The target is the molecular chaperone Hsp20 from Thermoanaerobaculum.

Target sequence: MRELDWHVFRELESLSERMQALLESAFLAPSRLTSGAVTFPPVDVYETDSEVVVEAELPGVAAQDLHVELEGERLVIFGVMGSDSGDAEETLLRMERPRGRFHRVVPLPSPVVPPFEATLSRGVLAVRLPKPRGSARSIHIAREAT

Starting minibinder: SRMQAKYEKLSDSDKEIFFIYVDKFERGEDPMLSLQKINYVVADSPEEKRKWMDYITQYYEYKALYLGQ

Here is the predicted structure of the unmutated complex.
Amino acid sequence: MRELDWHVFRELESLSERMQALLESAFLAPSRLTSGAVTFPPVDVYETDSEVVVEAELPGVAAQDLHVELEGERLVIFGVMGSDSGDAEETLLRMERPRGRFHRVVPLPSPVVPPFEATLSRGVLAVRLPKPRGSARSIHIAREAT
Amino acid sequence: SRMQAKYEKLSDSDKEIFFIYVDKFERGEDPMLSLQKINYVVADSPEEKRKWMDYITQYYEYKALYLGQ
């Protein structure tokens, strides 16, 4: 089990304050200016003390056309929407529904451990990802150079 | 320090998560992401947690757009 010294907390606090100042001052943060178009499927992420839940809107997607993978600390949701089962004699007059392949990367707020559960119901994918159970940790006071 | 005080208030599960990211940070395993997740887990208000999750999401989008990851 890893033990943390008080000077580790001090160093992390100092680095975090410097990082936060940079992030708050970032005028050219690229994702806010360039990535807003990558929003499909729409996703909600929430957590409790015991789990992370990811919900994705996937209307009309069959389970066989939907894939969910955990890649490190991100959930990857991909597949095909709008699988064609239509009549060959159709004339398409308007096509506004999302169609084609989708690939969405969802960052997770914490590490997760099995077992994972996924359900697809009424066009909503719900993925439940348990968080690690806590264990007691001690904090050692490191001797400082004097 | 303020971070130590926030750490002490965490649930046992969140303390474990904190240790995981400190370990990743010290090993140099994506230290920017690790430090952001450390701040996410110790954040003590919903507003601060949303702010740090926004930073984390931006970081993943940056990696995808500029680093091909």

Every structure and every effect on binding described here was predicted by computation, and none was measured.

In the first round, introducing S13T into the binder was predicted to impair binding severely. S13, in the binder's second helix, had hydrogen-bonded to the backbone of target P132. With threonine, the complex could not be modelled reliably, so there were no new contacts to explain the loss. The starting design remained the running best.

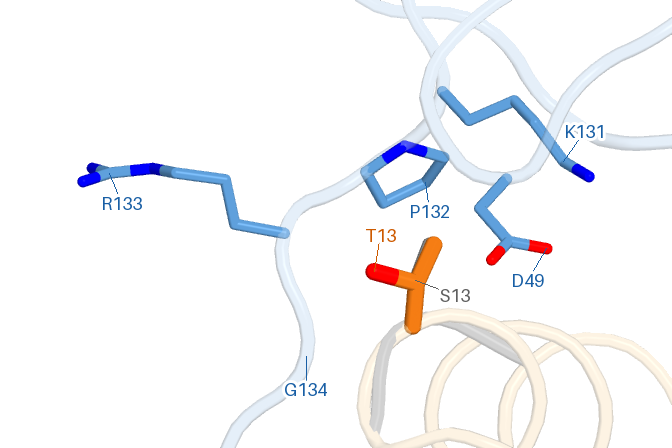
S13T laid onto the earlier pose near target D49, K131 and P132, with the old side chain gray, the new one orange and target residues blue. Throughout, dashed lines are the polar contacts of just the one model drawn; the text counts only contacts that most of the models share.

The binder carrying F19H outperformed the running best in predicted binding. F19, also in helix 2, had only grazed target R2 and L4. Histidine settled against target M1, R2 and L4 and hydrogen-bonded to the backbone of that arginine, while binder S1 and M53 gained contacts elsewhere. A smaller, more polar side chain probably suited the target's N-terminus better. F19H was carried forward.

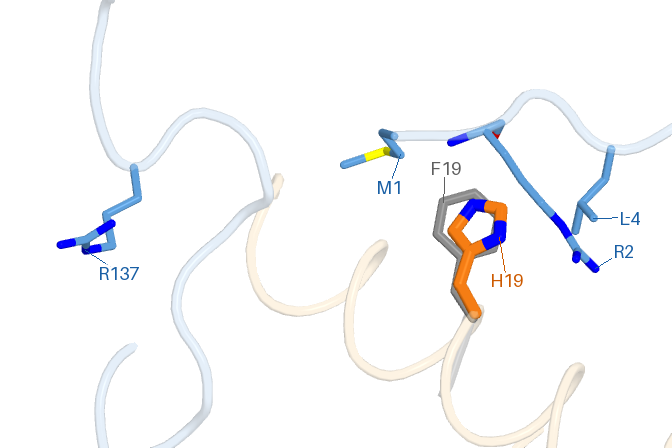
F19H beside target M1, R2 and L4.

With Q36L, predicted binding improved. Glutamine and leucine at this helix 3 position both rested against target M19, so the partner was unchanged. I would infer that a hydrocarbon side chain made a better neighbor for methionine than a polar amide did. Q36L was kept.

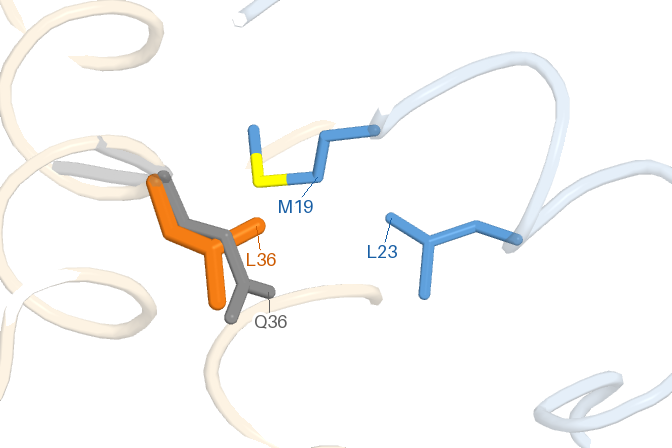
Q36L with target M19 and L23.

Swapped into the running best, F25I left predicted binding about the same. The phenylalanine in helix 2 had covered target L12 and L15, whereas isoleucine only brushed L12, and binder K24 lost its salt bridge to target E73. Those contacts were apparently dispensable, but with nothing gained, F25 stayed.

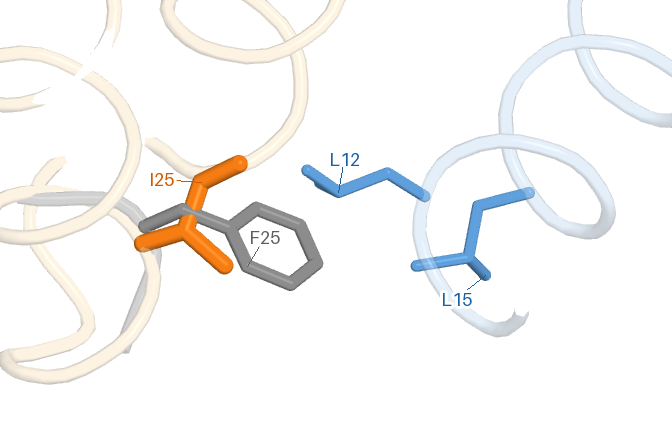
F25I with target L12 and L15.

When introduced together, S13T and E29D improved predicted binding. T13 traded the serine's bond to target P132 for a hydrogen bond to target D49 and lay against D49 and K131, while binder D14 lost its salt bridge to K131. Loop position 29 had no lasting contact with the target before or after. S13T had fared badly alone, but in a binder lacking H19 and L36, so either that background or D29 could have made the difference. Both mutations entered the running best.

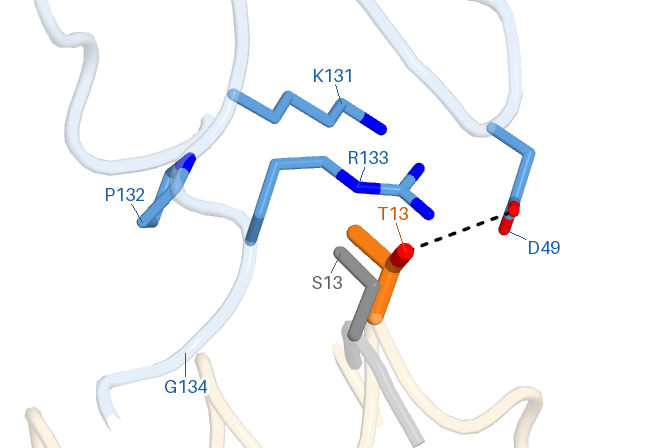
S13T among target D49, K131 and P132.

The Y60W variant fell short of the running best in predicted binding. Tryptophan in helix 4 met target R74 and P107 just as tyrosine had, but binder I17 lost touch with target P132 and the salt bridge from binder K24 to target E73 disappeared. The larger ring may have nudged the binder out of position. Y60 was retained.

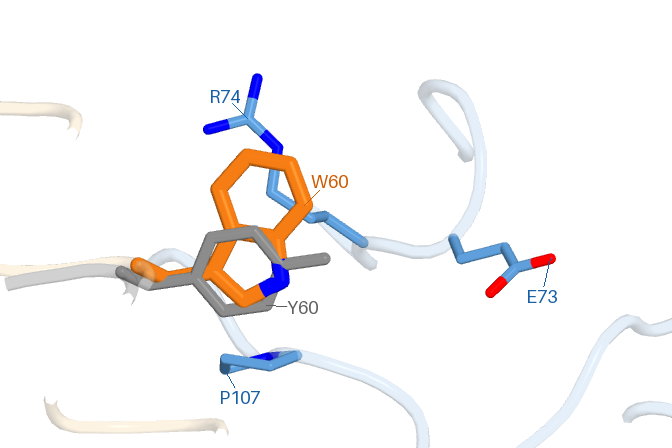
Y60W with target E73, R74 and P107.

As for E61F, predicted binding suffered badly. E61, in helix 4, had made no persistent contact with the target. Phenylalanine reached target V38 and R104, but binder I17 and I20 both came away from target P132, and binder L35 from target S16. The new contact seemed to come at the expense of the established fit, and the mutation was dropped.

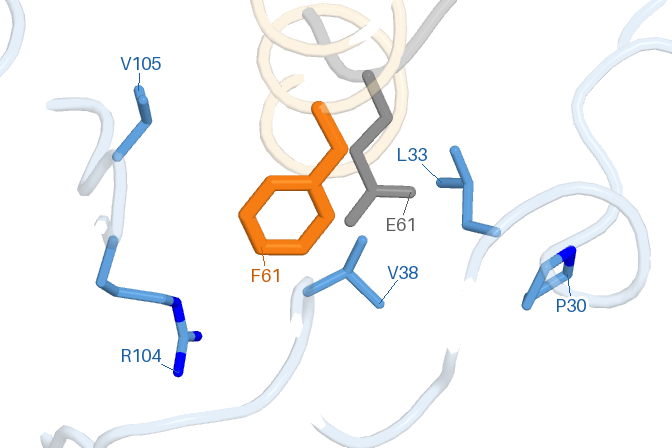
E61F near target V38 and R104.

Placed in the running best, L35A and L36T sharply weakened predicted binding. Binder L35 had lain against target L15, S16 and M19, with L36 also on M19. The double mutant gave no trustworthy arrangement of the complex. Shortening both leucines plausibly stripped this helix of much of its hydrophobic grip, though their shares could not be separated. Both leucines stayed.

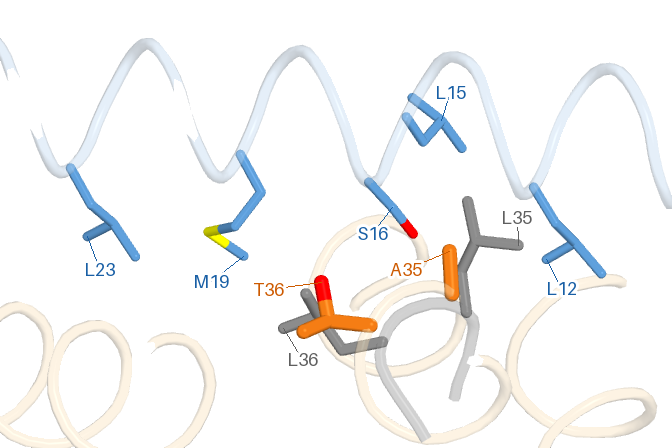
L35A and L36T facing target L15, S16 and M19.

Introducing T13D impaired predicted binding. Threonine had engaged target D49 and K131; aspartate instead formed a salt bridge with target R133 and a hydrogen bond to the backbone of G134. Binder D14 regained its bridge to target K131, but binder S11 lost its bond to D49 and binder I20 left target P132. Another negative charge near D49 may have pushed this end of the helix into a poorer position. T13 was kept.

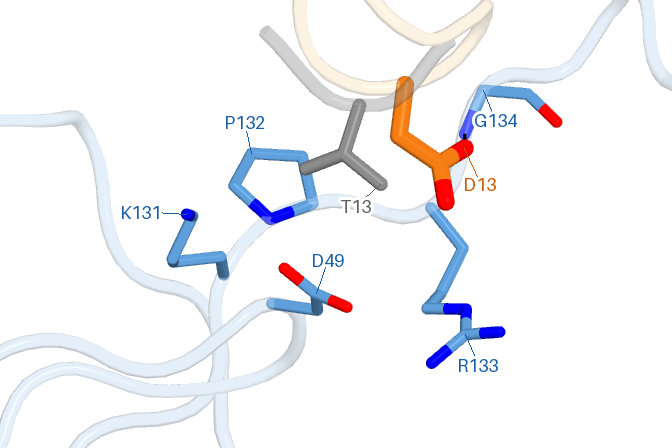
T13D with target D49, K131, R133 and G134.

The binder carrying Y7L underperformed the running best in predicted binding. Leucine in helix 1 still touched target F9, as tyrosine had, but binder I17 and K24 lost their respective contacts with target P132 and E73. An aromatic ring may have held F9 better, although that would not directly explain the distant losses. Y7 stayed.

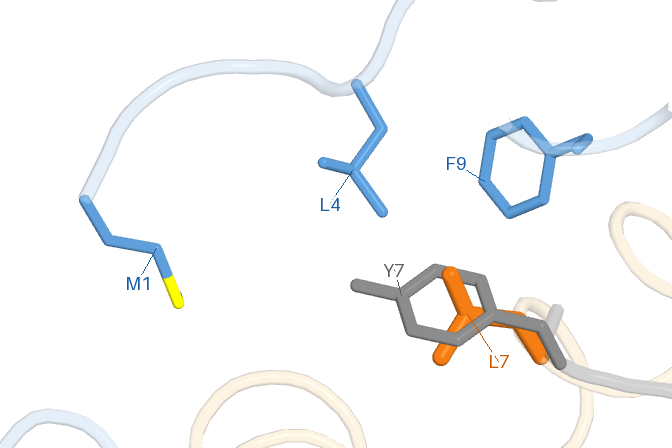
Y7L beside target L4 and F9.

With F18I and T57Y together, predicted binding declined. Binder F18 had nestled against target L4 and F9, while isoleucine scarcely reached L4. In helix 4, tyrosine made fuller contact with target P107 than threonine had. Binder M3, Y7 and I38 picked up hydrophobic contacts, and T13 sat less closely against target D49. Losing the ring at 18 was a plausible cause, but neither mutation was tested alone, and neither was kept.

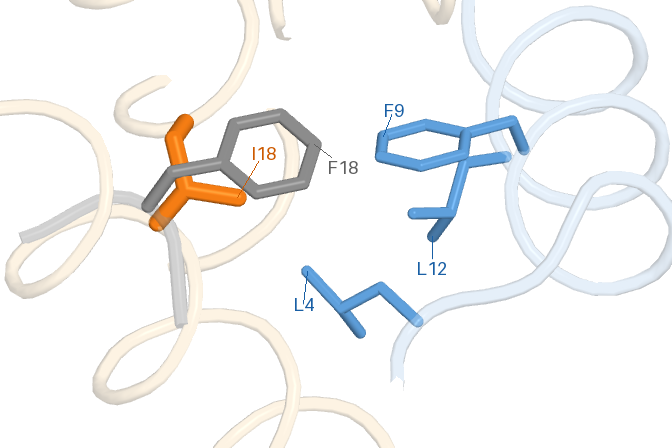
F18I with target L4, F9 and L12.

Substituted into the running best, H19N made essentially no difference to predicted binding. Histidine had touched target M1, R2 and L4 and hydrogen-bonded to that arginine; asparagine only skimmed L4, which binder Y7 now also contacted. The earlier gain at position 19 may therefore have owed more to replacing phenylalanine with something polar than to histidine's particular bonds. H19 remained.

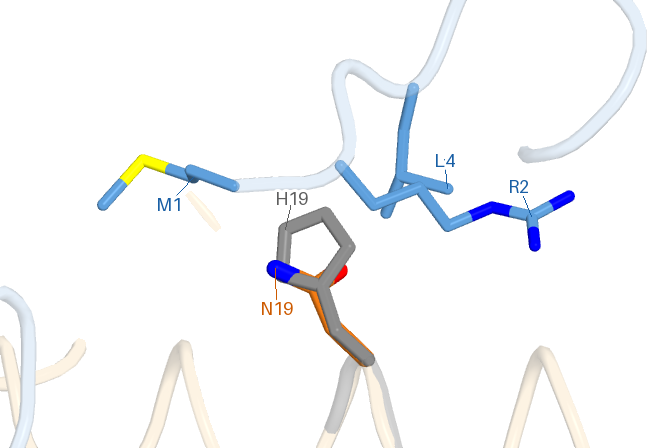
H19N near target M1, R2 and L4.

When introduced into the binder, I20R reduced predicted binding. The isoleucine in helix 2 had spanned target P111 and P132, and arginine held only P132. Binder H19 also left target M1, and gains elsewhere, including a salt bridge from binder K49 to target E47, did not compensate. The proline rings probably preferred a compact, nonpolar partner, and I20 was retained.

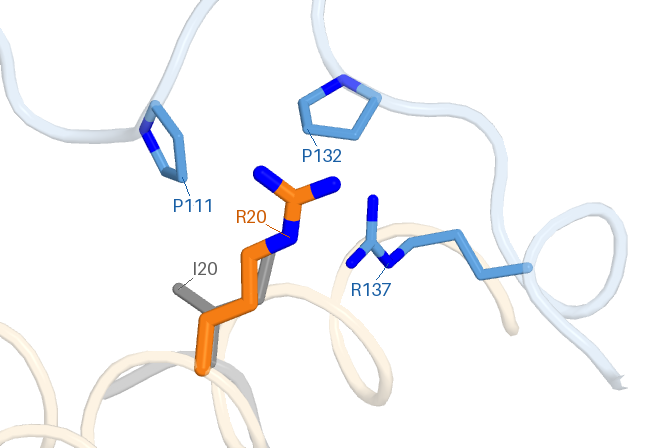
I20R with target P111 and P132.

The variant with F18N and Y60F fell far below the running best in predicted binding. Binder F18 had contacted target L4 and F9, and binder Y60 target R74 and P107; after the change, the binder's placement was too uncertain to interpret. Putting an amide on a hydrophobic patch seemed more disruptive than removing a hydroxyl, but the pair could not be disentangled. Both were discarded.

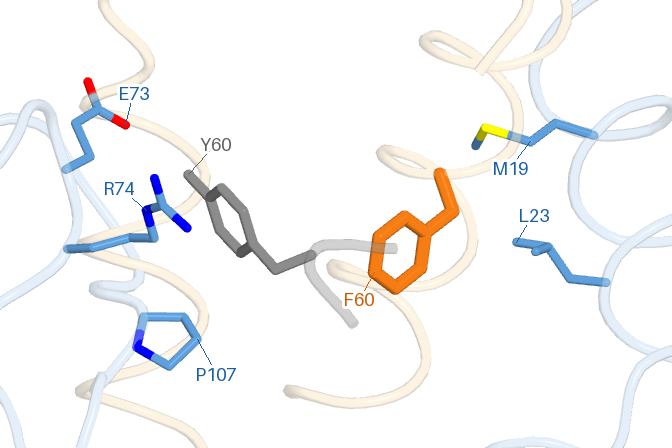
Y60F laid onto the earlier pose, near target E73, R74 and P107.

In the case of L36E, predicted binding deteriorated severely. Leucine had leaned on target M19, and with glutamate no dependable model of the complex emerged. Burying a charge beside methionine would be costly, which fitted the trend here: leucine was favored over glutamine, and glutamate fared badly. L36 stayed.

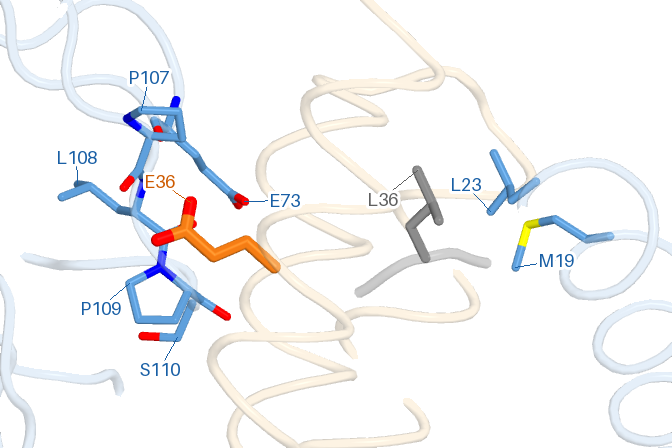
L36E laid onto the earlier pose, near target M19 and L23.

Swapped in together, M32Y and N39H greatly impaired predicted binding. Both helix 3 positions kept their partners: Y32 touched target M19, and H39 preserved the hydrogen bond to target S16 while pressing closer to it. Helix 1 gained contacts, but binder L35 lost target S16, H19 lost target M1, and K37 lost its bond to the backbone of target L108. One or both rings may have crowded the interface. Neither was carried forward.

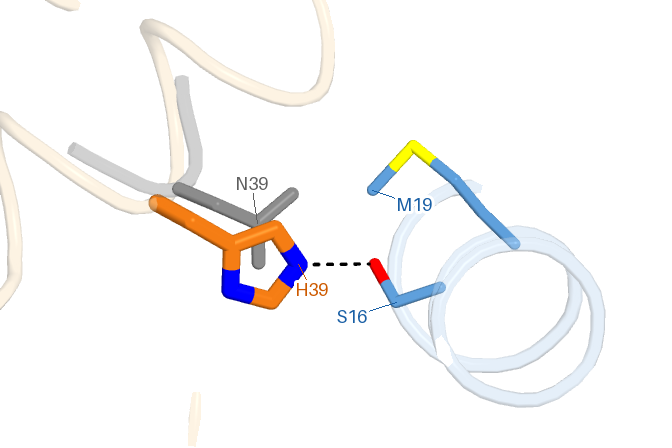
N39H with target S16 and M19.

Introducing I17W and M53N caused a large drop in predicted binding. Binder I17 had fitted among target S110, P111, K131 and P132, and binder M53 against target P107 and P109. The binder now shifted, putting W17 against target E71 and N53 against target V105. New polar contacts formed with target E71 and R74, while binder S11 and T13 lost their hold near target D49. Added bulk at 17, lost hydrophobicity at 53, or both could have displaced it, and the pair was rejected.

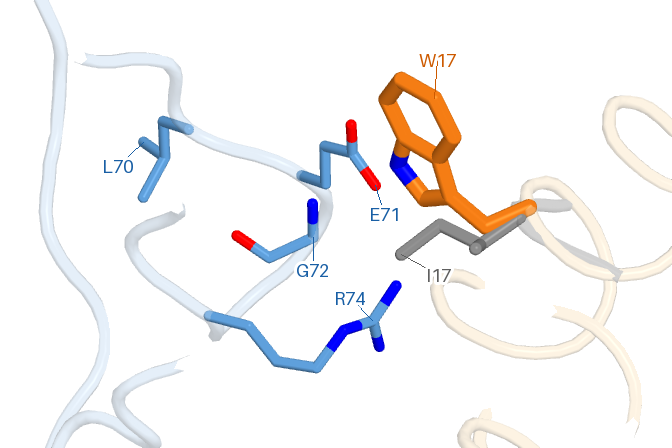
I17W near target E71 and R74, with the old binder laid onto the new pose.

The best design overall was the one from round five, carrying S13T, F19H, E29D and Q36L. It had a confidently modelled interface and was predicted to bind far better than the starting design.

Final sequence: SRMQAKYEKLSDTDKEIFHIYVDKFERGDDPMLSLLKINYVVADSPEEKRKWMDYITQYYEYKALYLGQ

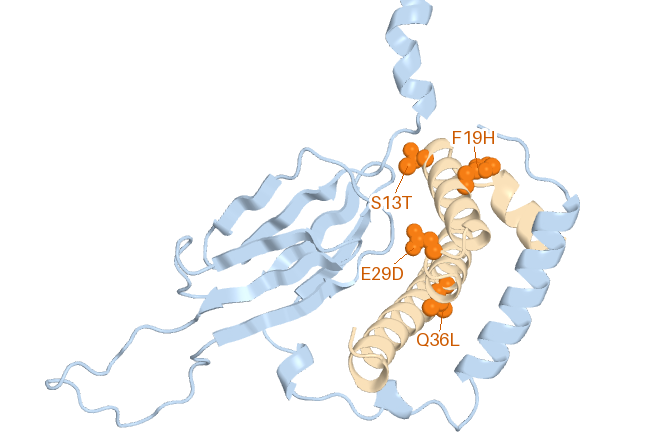
The final complex, with the target pale blue, the binder pale orange and the side chains that differ from the start as orange spheres.

Taken together, the predictions favored hydrophobic cover for two regions of the target. Along its N-terminal helix, that meant aromatic binder residues at 7 and probably 18 against target F9, and leucines at 35 and especially 36 against target M19. Over the target's prolines P107, P109, P111 and P132, it meant nonpolar side chains of moderate size, binder I17, I20 and M53, with tyrosine preferred to tryptophan at 60. The evidence for 17, 18, 35 and 53 came only from paired mutations.

At the edges, the predictions favored a polar histidine or asparagine at binder position 19 and, in the final background, threonine over aspartate at 13 beside target D49. Position 25 accepted either phenylalanine or isoleucine. They disfavored charge at 13, 20 and 36, phenylalanine at 61, and rings at 32 and 39 together. New contacts and salt bridges were often poor compensation when the existing fit was disturbed.